# An antibody Fv against glycine cleavage system protein H

The target is glycine cleavage system protein H from Bacteroidota.

Target sequence: MKNKESGAKDLYYTKDHEWIDFQGSVAYVGISHFKLTGFKEIQQVIFNDLTGFKQKGESIAAIKYNDYQVEVTMPVDGKMVKVNTDLLYGNQNLLLNHAETIGWVALIAPSQPFERNDLLLPKQYQMNGKSKYAK

Starting Fv, with heavy (HC) and light (LC) chains each numbered sequentially: VH: EVQLVQSGAEVKKPGSSVKVSCKASGGSLSDYDVSWVRQAPGQGLEWMGVINPLSGTKNYAQKFQGRVTITADESTSTAYMELSSLRSEDTAVYYCAREPFFSPYGFFQYWGQGTLVTVSS VL: NFMLTQPHSVSESPGKTVTISCTRSSGSSIRTPVQWYQQRPGSAPTTVIYENTKRPSGVPDRFSGSIDSSSNSASLTISGLKTEDEADYYCQSLDYKNNVQVFGGGTKLTVL

All structures and effects described here come from a structural model and, though plausible, have not been checked by experiment.

## HC CDR3 and the target strand at Met80 to Val83

The first mutant, HC P104V, is predicted to improve binding. The proline only grazes the target strand from Met80 to Val83, whereas valine settles against target Met80 and Lys82 and makes a main-chain hydrogen bond with the backbone of target Val83. Proline has no amide hydrogen to donate, so the gain plausibly comes from letting the loop pair with the strand. It comes despite HC Asp33 now sitting near the like charge of target Asp86. This mutant becomes the running best.

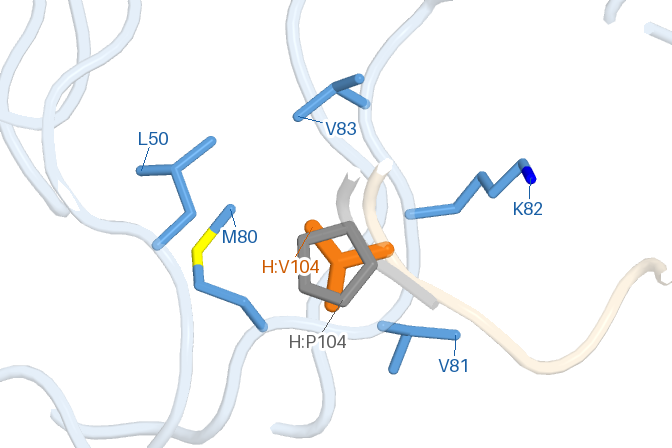
HC P104V beside target Leu50 and Met80 to Val83, with the old side chain in gray, the new one in orange and target residues in blue. Here and below, any dashes link polar atoms that lie close in one sampled model; the text follows the consensus of the predictions, so the two can differ.

## HC CDR2, LC CDR3 and the target helix around Asp86

Combining HC N52K with LC K97R gives a predicted loss. HC Asn52 hydrogen-bonds to target Asp86, while the lysine merely rests against that residue and bonds to target Thr85 instead. LC residue 97 skims target Gln44 as either lysine or arginine. The contacts point toward the HC substitution, but this pair cannot separate the two.

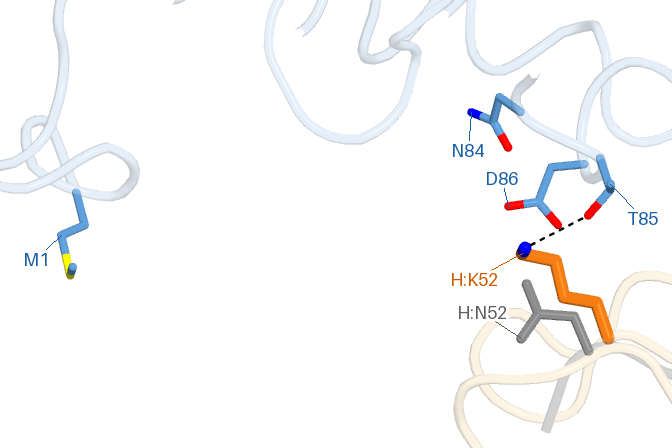
HC N52K with target Met1, Asn84, Thr85 and Asp86.

With LC L94Y as its partner, HC N52K is predicted to diminish binding sharply. The lysine again trades the bond to target Asp86 for one to Thr85, and HC Thr57 loses its packing against target Asp86 and Asn91. LC Tyr94 keeps the leucine's contact with target Leu88 and adds a hydrogen bond to its backbone, which does not rescue the mutant.

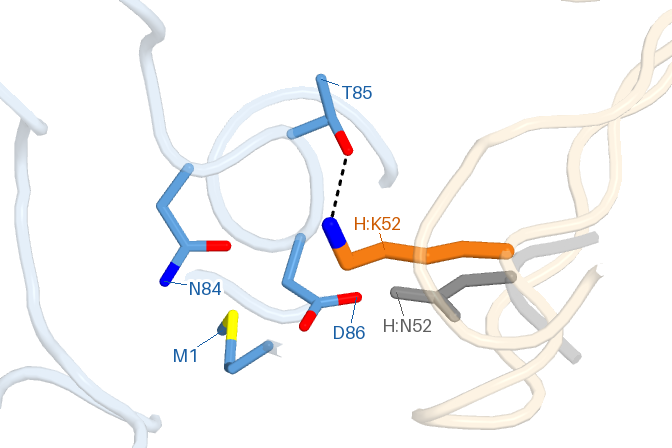
HC N52K, from the mutant that also carries LC L94Y, near target Met1 and Asn84 to Asp86.

On its own, HC N52K underperforms in silico. Lysine might seem a natural partner for target Asp86, yet here it lies along target Thr85 and Asp86 and bonds only to the threonine. A short, neutral amide probably fits this spot better than a long, flexible cation. The larger loss in the previous mutant also suggests that LC L94Y adds a cost.

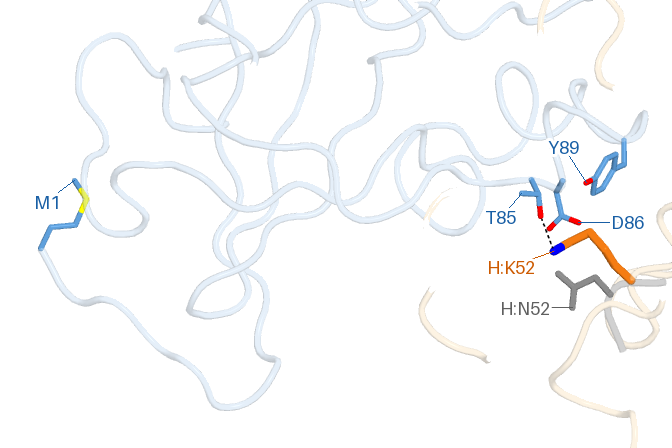
HC N52K alone, with target Met1, Thr85, Asp86 and Tyr89.

## The target's hydrophobic patch and the interface rim

The mutant carrying HC S55I and HC Y105S is far less likely to bind, by the model. In the running best, HC Ser55 hydrogen-bonds to target Asp86, while HC Tyr105 lies against target Phe47, Leu50, Val83 and Leu88 and bonds to the backbone of target Asn48. The model cannot place the mutant reliably, so there are no new contacts to read. Losing the serine hydroxyl, the aromatic ring or both could be responsible.

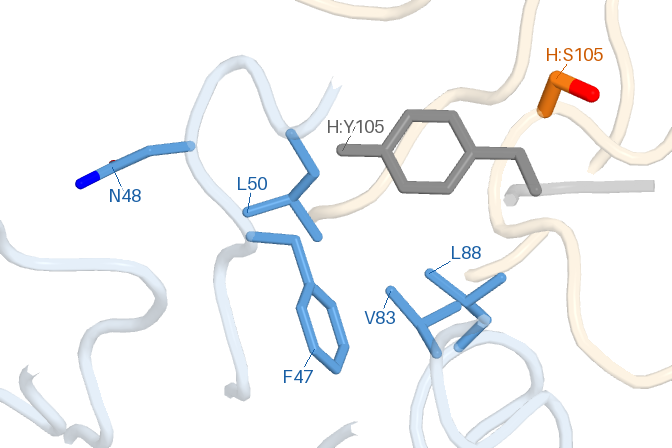
HC Y105S laid onto the earlier design's pose, among target Phe47, Asn48, Leu50, Val83 and Leu88.

HC P53I together with LC L94Y brings a large predicted loss. Neither proline nor isoleucine at HC 53 holds a steady target contact, but neighbouring HC Asn52 loses its bond to target Asp86, so the proline may help shape the loop. LC Tyr94 again adds a backbone bond to the existing contact with target Leu88. Either substitution could contribute to the loss.

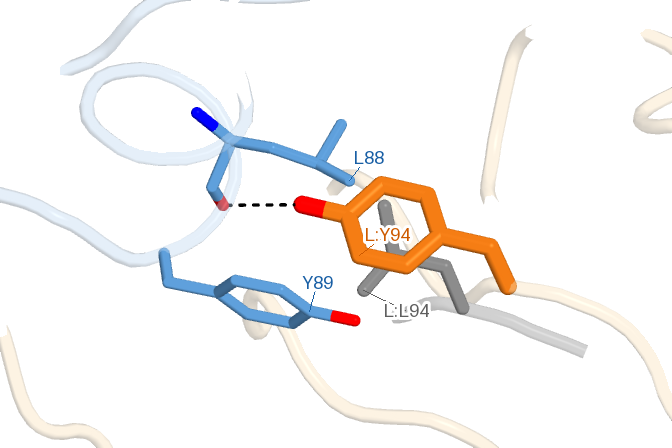
LC L94Y next to target Leu88 and Tyr89.

LC T53N leaves predicted binding essentially unchanged. This CDR2 position makes no lasting contact with the target as threonine or asparagine, which fits the result. The substitution is not carried forward.

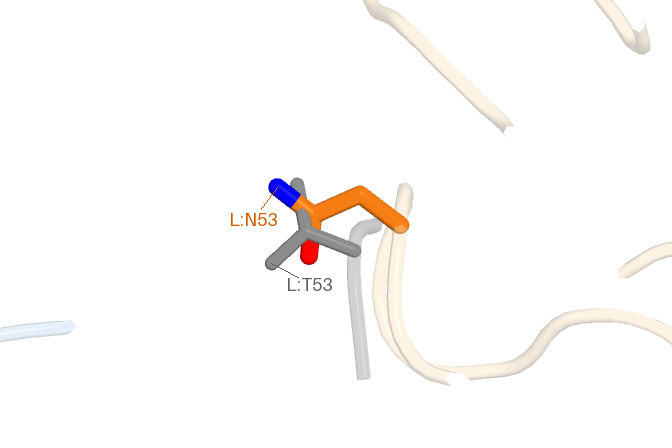
LC T53N, with no target residue near enough to draw.

Making HC L54S and HC E99L together is predicted to impair binding. HC Leu54 leans on target Lys2, whereas the smaller serine only brushes target Met1. At HC 99, a glancing contact with target Thr85 gives way to an equally faint one with Tyr89. HC Asp33 and HC Thr57 gain contacts with target Tyr89, but HC Thr57 loses its bond to target Asp86, which may matter more.

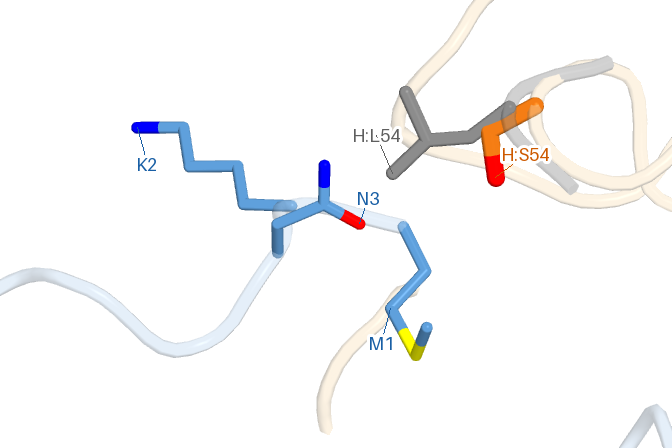
HC L54S beside target Met1, Lys2 and Asn3.

The pair HC K58L and HC E99N underperforms badly in silico. The original residues hardly reach target Tyr89 and Thr85, respectively, and their replacements make no steady contact. Such small local changes do not explain so large a loss. The effect may be indirect, since packing also fades between HC Thr57 and target Asn91, and between HC Val104 and target Lys82.

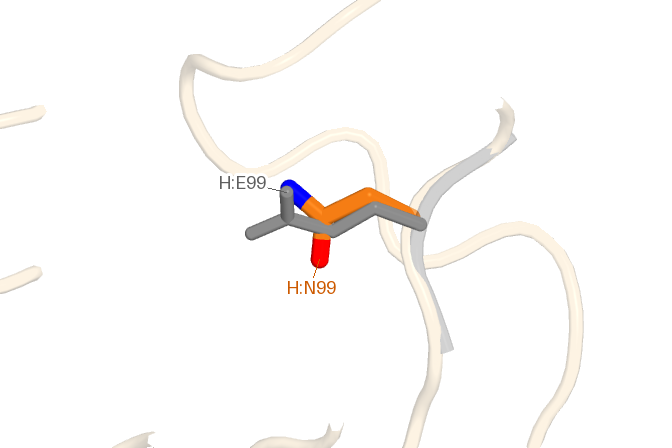
HC E99N with the old binder laid onto the new pose and no target residue close enough to show.

## Charged positions and the LC loops

HC N52D is predicted to impair binding severely. The asparagine's hydrogen bond goes to target Asp86, and the aspartate mutant yields no trustworthy placement on the target. The two side chains are nearly the same size, so the likely cause is chemical: a donor has become a negative charge facing another carboxylate.

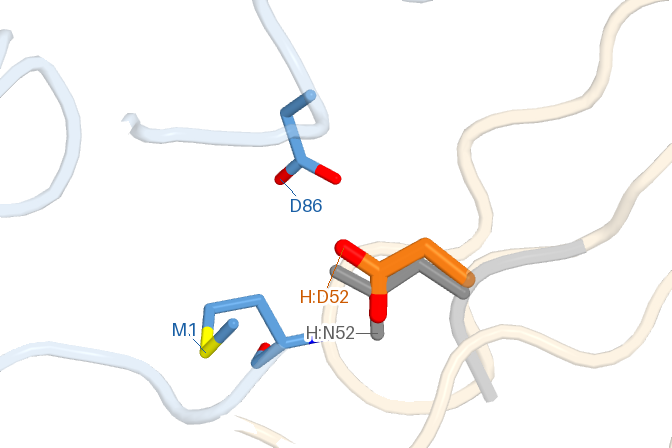
HC N52D superimposed on the earlier design's pose, with target Met1 and Asp86.

HC F101E combined with LC R31K is predicted to boost binding. HC Phe101 has only a marginal contact with target Lys82, and the glutamate has no steady partner. LC Arg31 grazes target Ile46, Asn48 and Asp49, while the lysine grazes target Phe47.

The firmer new contacts lie elsewhere: HC framework residue Trp47 meets target Tyr89, and LC Tyr96 touches target Leu88 and bonds to the backbone of target Phe47. The substitutions may let the Fv seat better, though neither can be credited alone. Both join HC P104V in the running best.

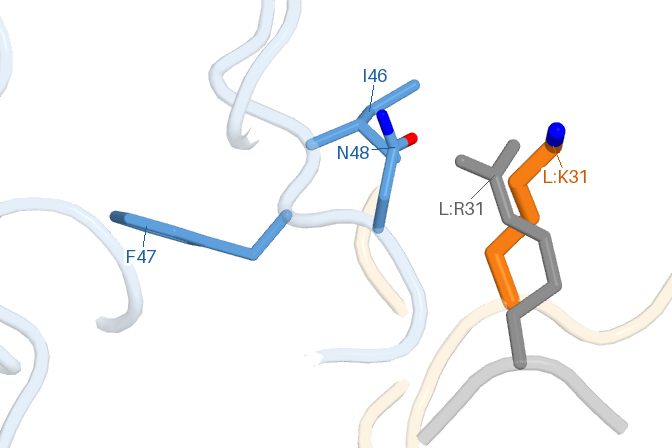
LC R31K near target Ile46, Phe47 and Asn48.

On this background, HC N52K with LC K97R gives a large predicted loss. HC Lys52 spreads over target Thr85, Asp86 and Tyr89, again bonding to Thr85 in place of Asp86. LC Arg97 turns a faint contact with target Gln44 into a backbone hydrogen bond. Meanwhile, HC Asp33 loses a salt bridge to target Lys2 and HC Trp47 leaves target Tyr89, which may be why the pair costs more here than before.

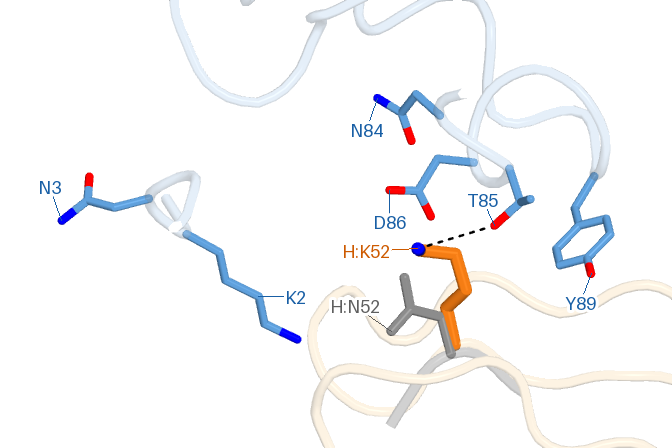
HC N52K among target Lys2, Asn3, Asn84 to Asp86 and Tyr89.

Tested alone, LC L94Y makes the Fv less likely to bind, by the model. Tyrosine retains the leucine's contact with target Leu88, bonds to its backbone and reaches target Tyr89. However, LC Asn99 gives up its own bond to that backbone and its contact with target Gly90. Every mutant with this tyrosine has fared worse, suggesting that the larger ring is hard to fit without disturbing other contacts.

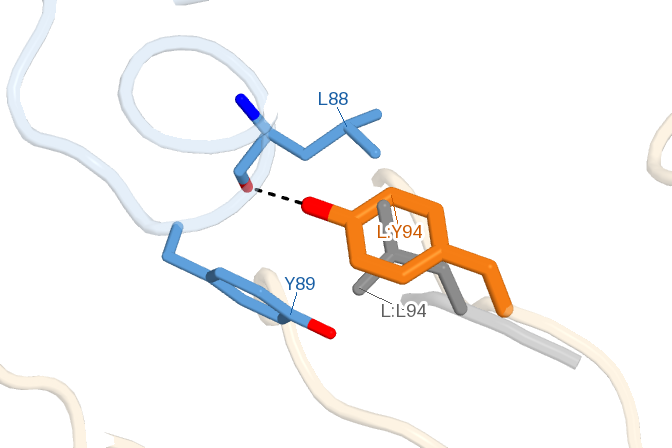
LC L94Y as a single substitution, beside target Leu88 and Tyr89.

HC E99L by itself is predicted to diminish binding. In the current running best, HC Glu99 forms salt bridges with target Lys2 and Lys82, whereas leucine offers only a light touch on target Tyr89. HC Trp47, HC Val104 and LC Tyr96 also lose some packing. A need for negative charge here would fit the earlier leucine and asparagine mutants too, although the salt bridges are not evident in that background.

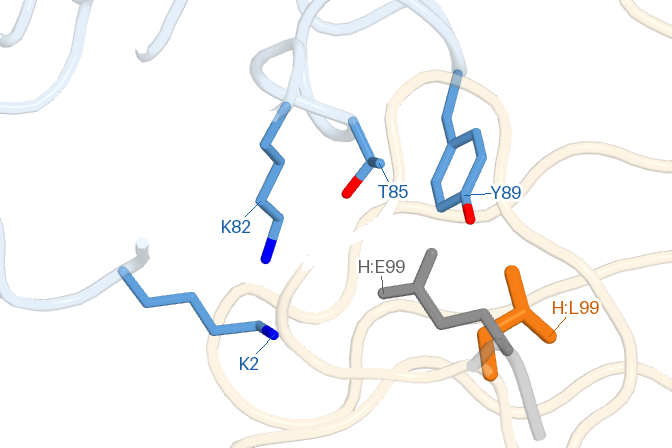
HC E99L with target Lys2, Lys82, Thr85 and Tyr89.

Pairing HC N52K with LC Y96F is predicted to impair binding greatly. In the running best, HC Asn52 bonds to target Asp86, and LC Tyr96 nestles against target Ile46, Phe47 and Leu88 while bonding to the Phe47 backbone. The model finds no dependable arrangement for the mutant. Phenylalanine keeps the ring but lacks the hydroxyl, which may compound the cost of the lysine, though LC Y96F is not tested alone.

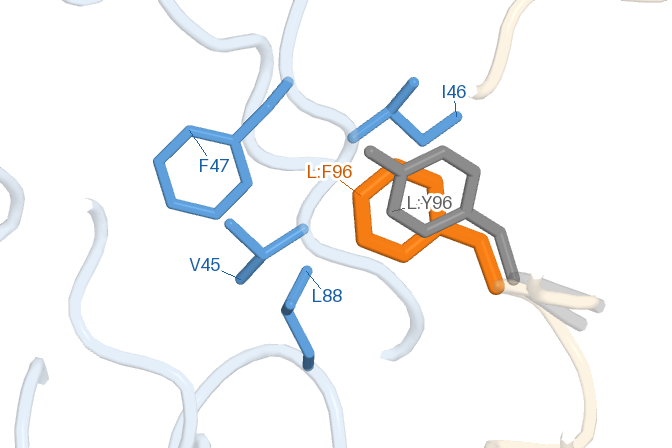
LC Y96F placed on the earlier design's pose, with target Val45, Ile46, Phe47 and Leu88.

The mutant with HC N52K and HC L54S underperforms by a wide margin in silico. In place of the asparagine's hydrogen bond, lysine now does form a salt bridge with target Asp86, and it also bonds to target Asn84 and touches Tyr89. HC Ser54 loses the leucine's contact, which in this background is with target Asn3. The Fv shifts, and HC Asp33 and HC Glu99 both lose their salt bridges to target Lys2. The new ion pair apparently cannot pay for that rearrangement.

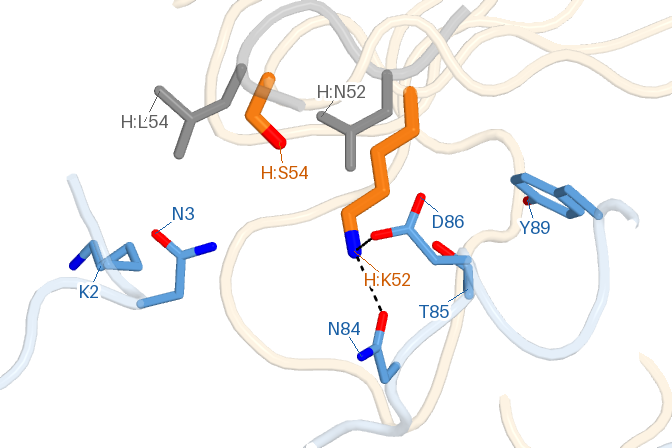
HC N52K and HC L54S with target Lys2, Asn3, Asn84 to Asp86 and Tyr89.

## The whole interface

The best design overall carries HC P104V, HC F101E and LC R31K. By the model it is far more likely to bind than the starting Fv, although its interface is predicted with only moderate confidence.

Final sequence: VH: EVQLVQSGAEVKKPGSSVKVSCKASGGSLSDYDVSWVRQAPGQGLEWMGVINPLSGTKNYAQKFQGRVTITADESTSTAYMELSSLRSEDTAVYYCAREPEFSVYGFFQYWGQGTLVTVSS VL: NFMLTQPHSVSESPGKTVTISCTRSSGSSIKTPVQWYQQRPGSAPTTVIYENTKRPSGVPDRFSGSIDSSSNSASLTISGLKTEDEADYYCQSLDYKNNVQVFGGGTKLTVL

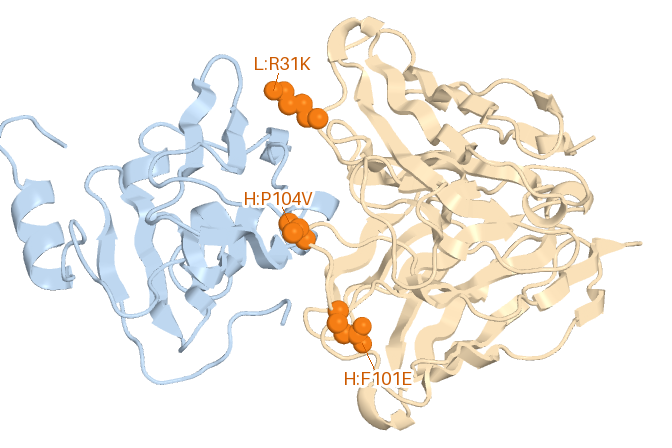
The whole final complex, with the target in pale blue, the binder in pale orange and side chains that differ from the start as orange spheres.

The predictions favor short, neutral hydrogen-bond donors around target Asp86, supplied by HC Asn52, Ser55 and Thr57. Along the target strand at Met80 to Val83, they favor a compact hydrophobic residue with a free backbone amide, such as HC Val104. Tyrosines at HC 105 and LC 96 suit the patch around target Phe47, covering nonpolar side chains while bonding to the backbone.

Acidic HC Asp33 and Glu99 pair with target Lys2, and the glutamate also reaches target Lys82. HC Trp47, Val50 and Asn59 surround target Tyr89, while LC Leu94 and Asn99 hold target Leu88. At the rim, HC Glu101 and LC Lys31 are supported only as a pair.

The predictions argue against either lysine or aspartate at HC 52, tyrosine at LC 94 and removal of the charge at HC 99. Replacing HC Ser55, HC Tyr105 or LC Tyr96 also looks risky, though that evidence comes only from double mutants. Here, a new hydrogen bond or salt bridge is not expected to help if it displaces contacts already in place.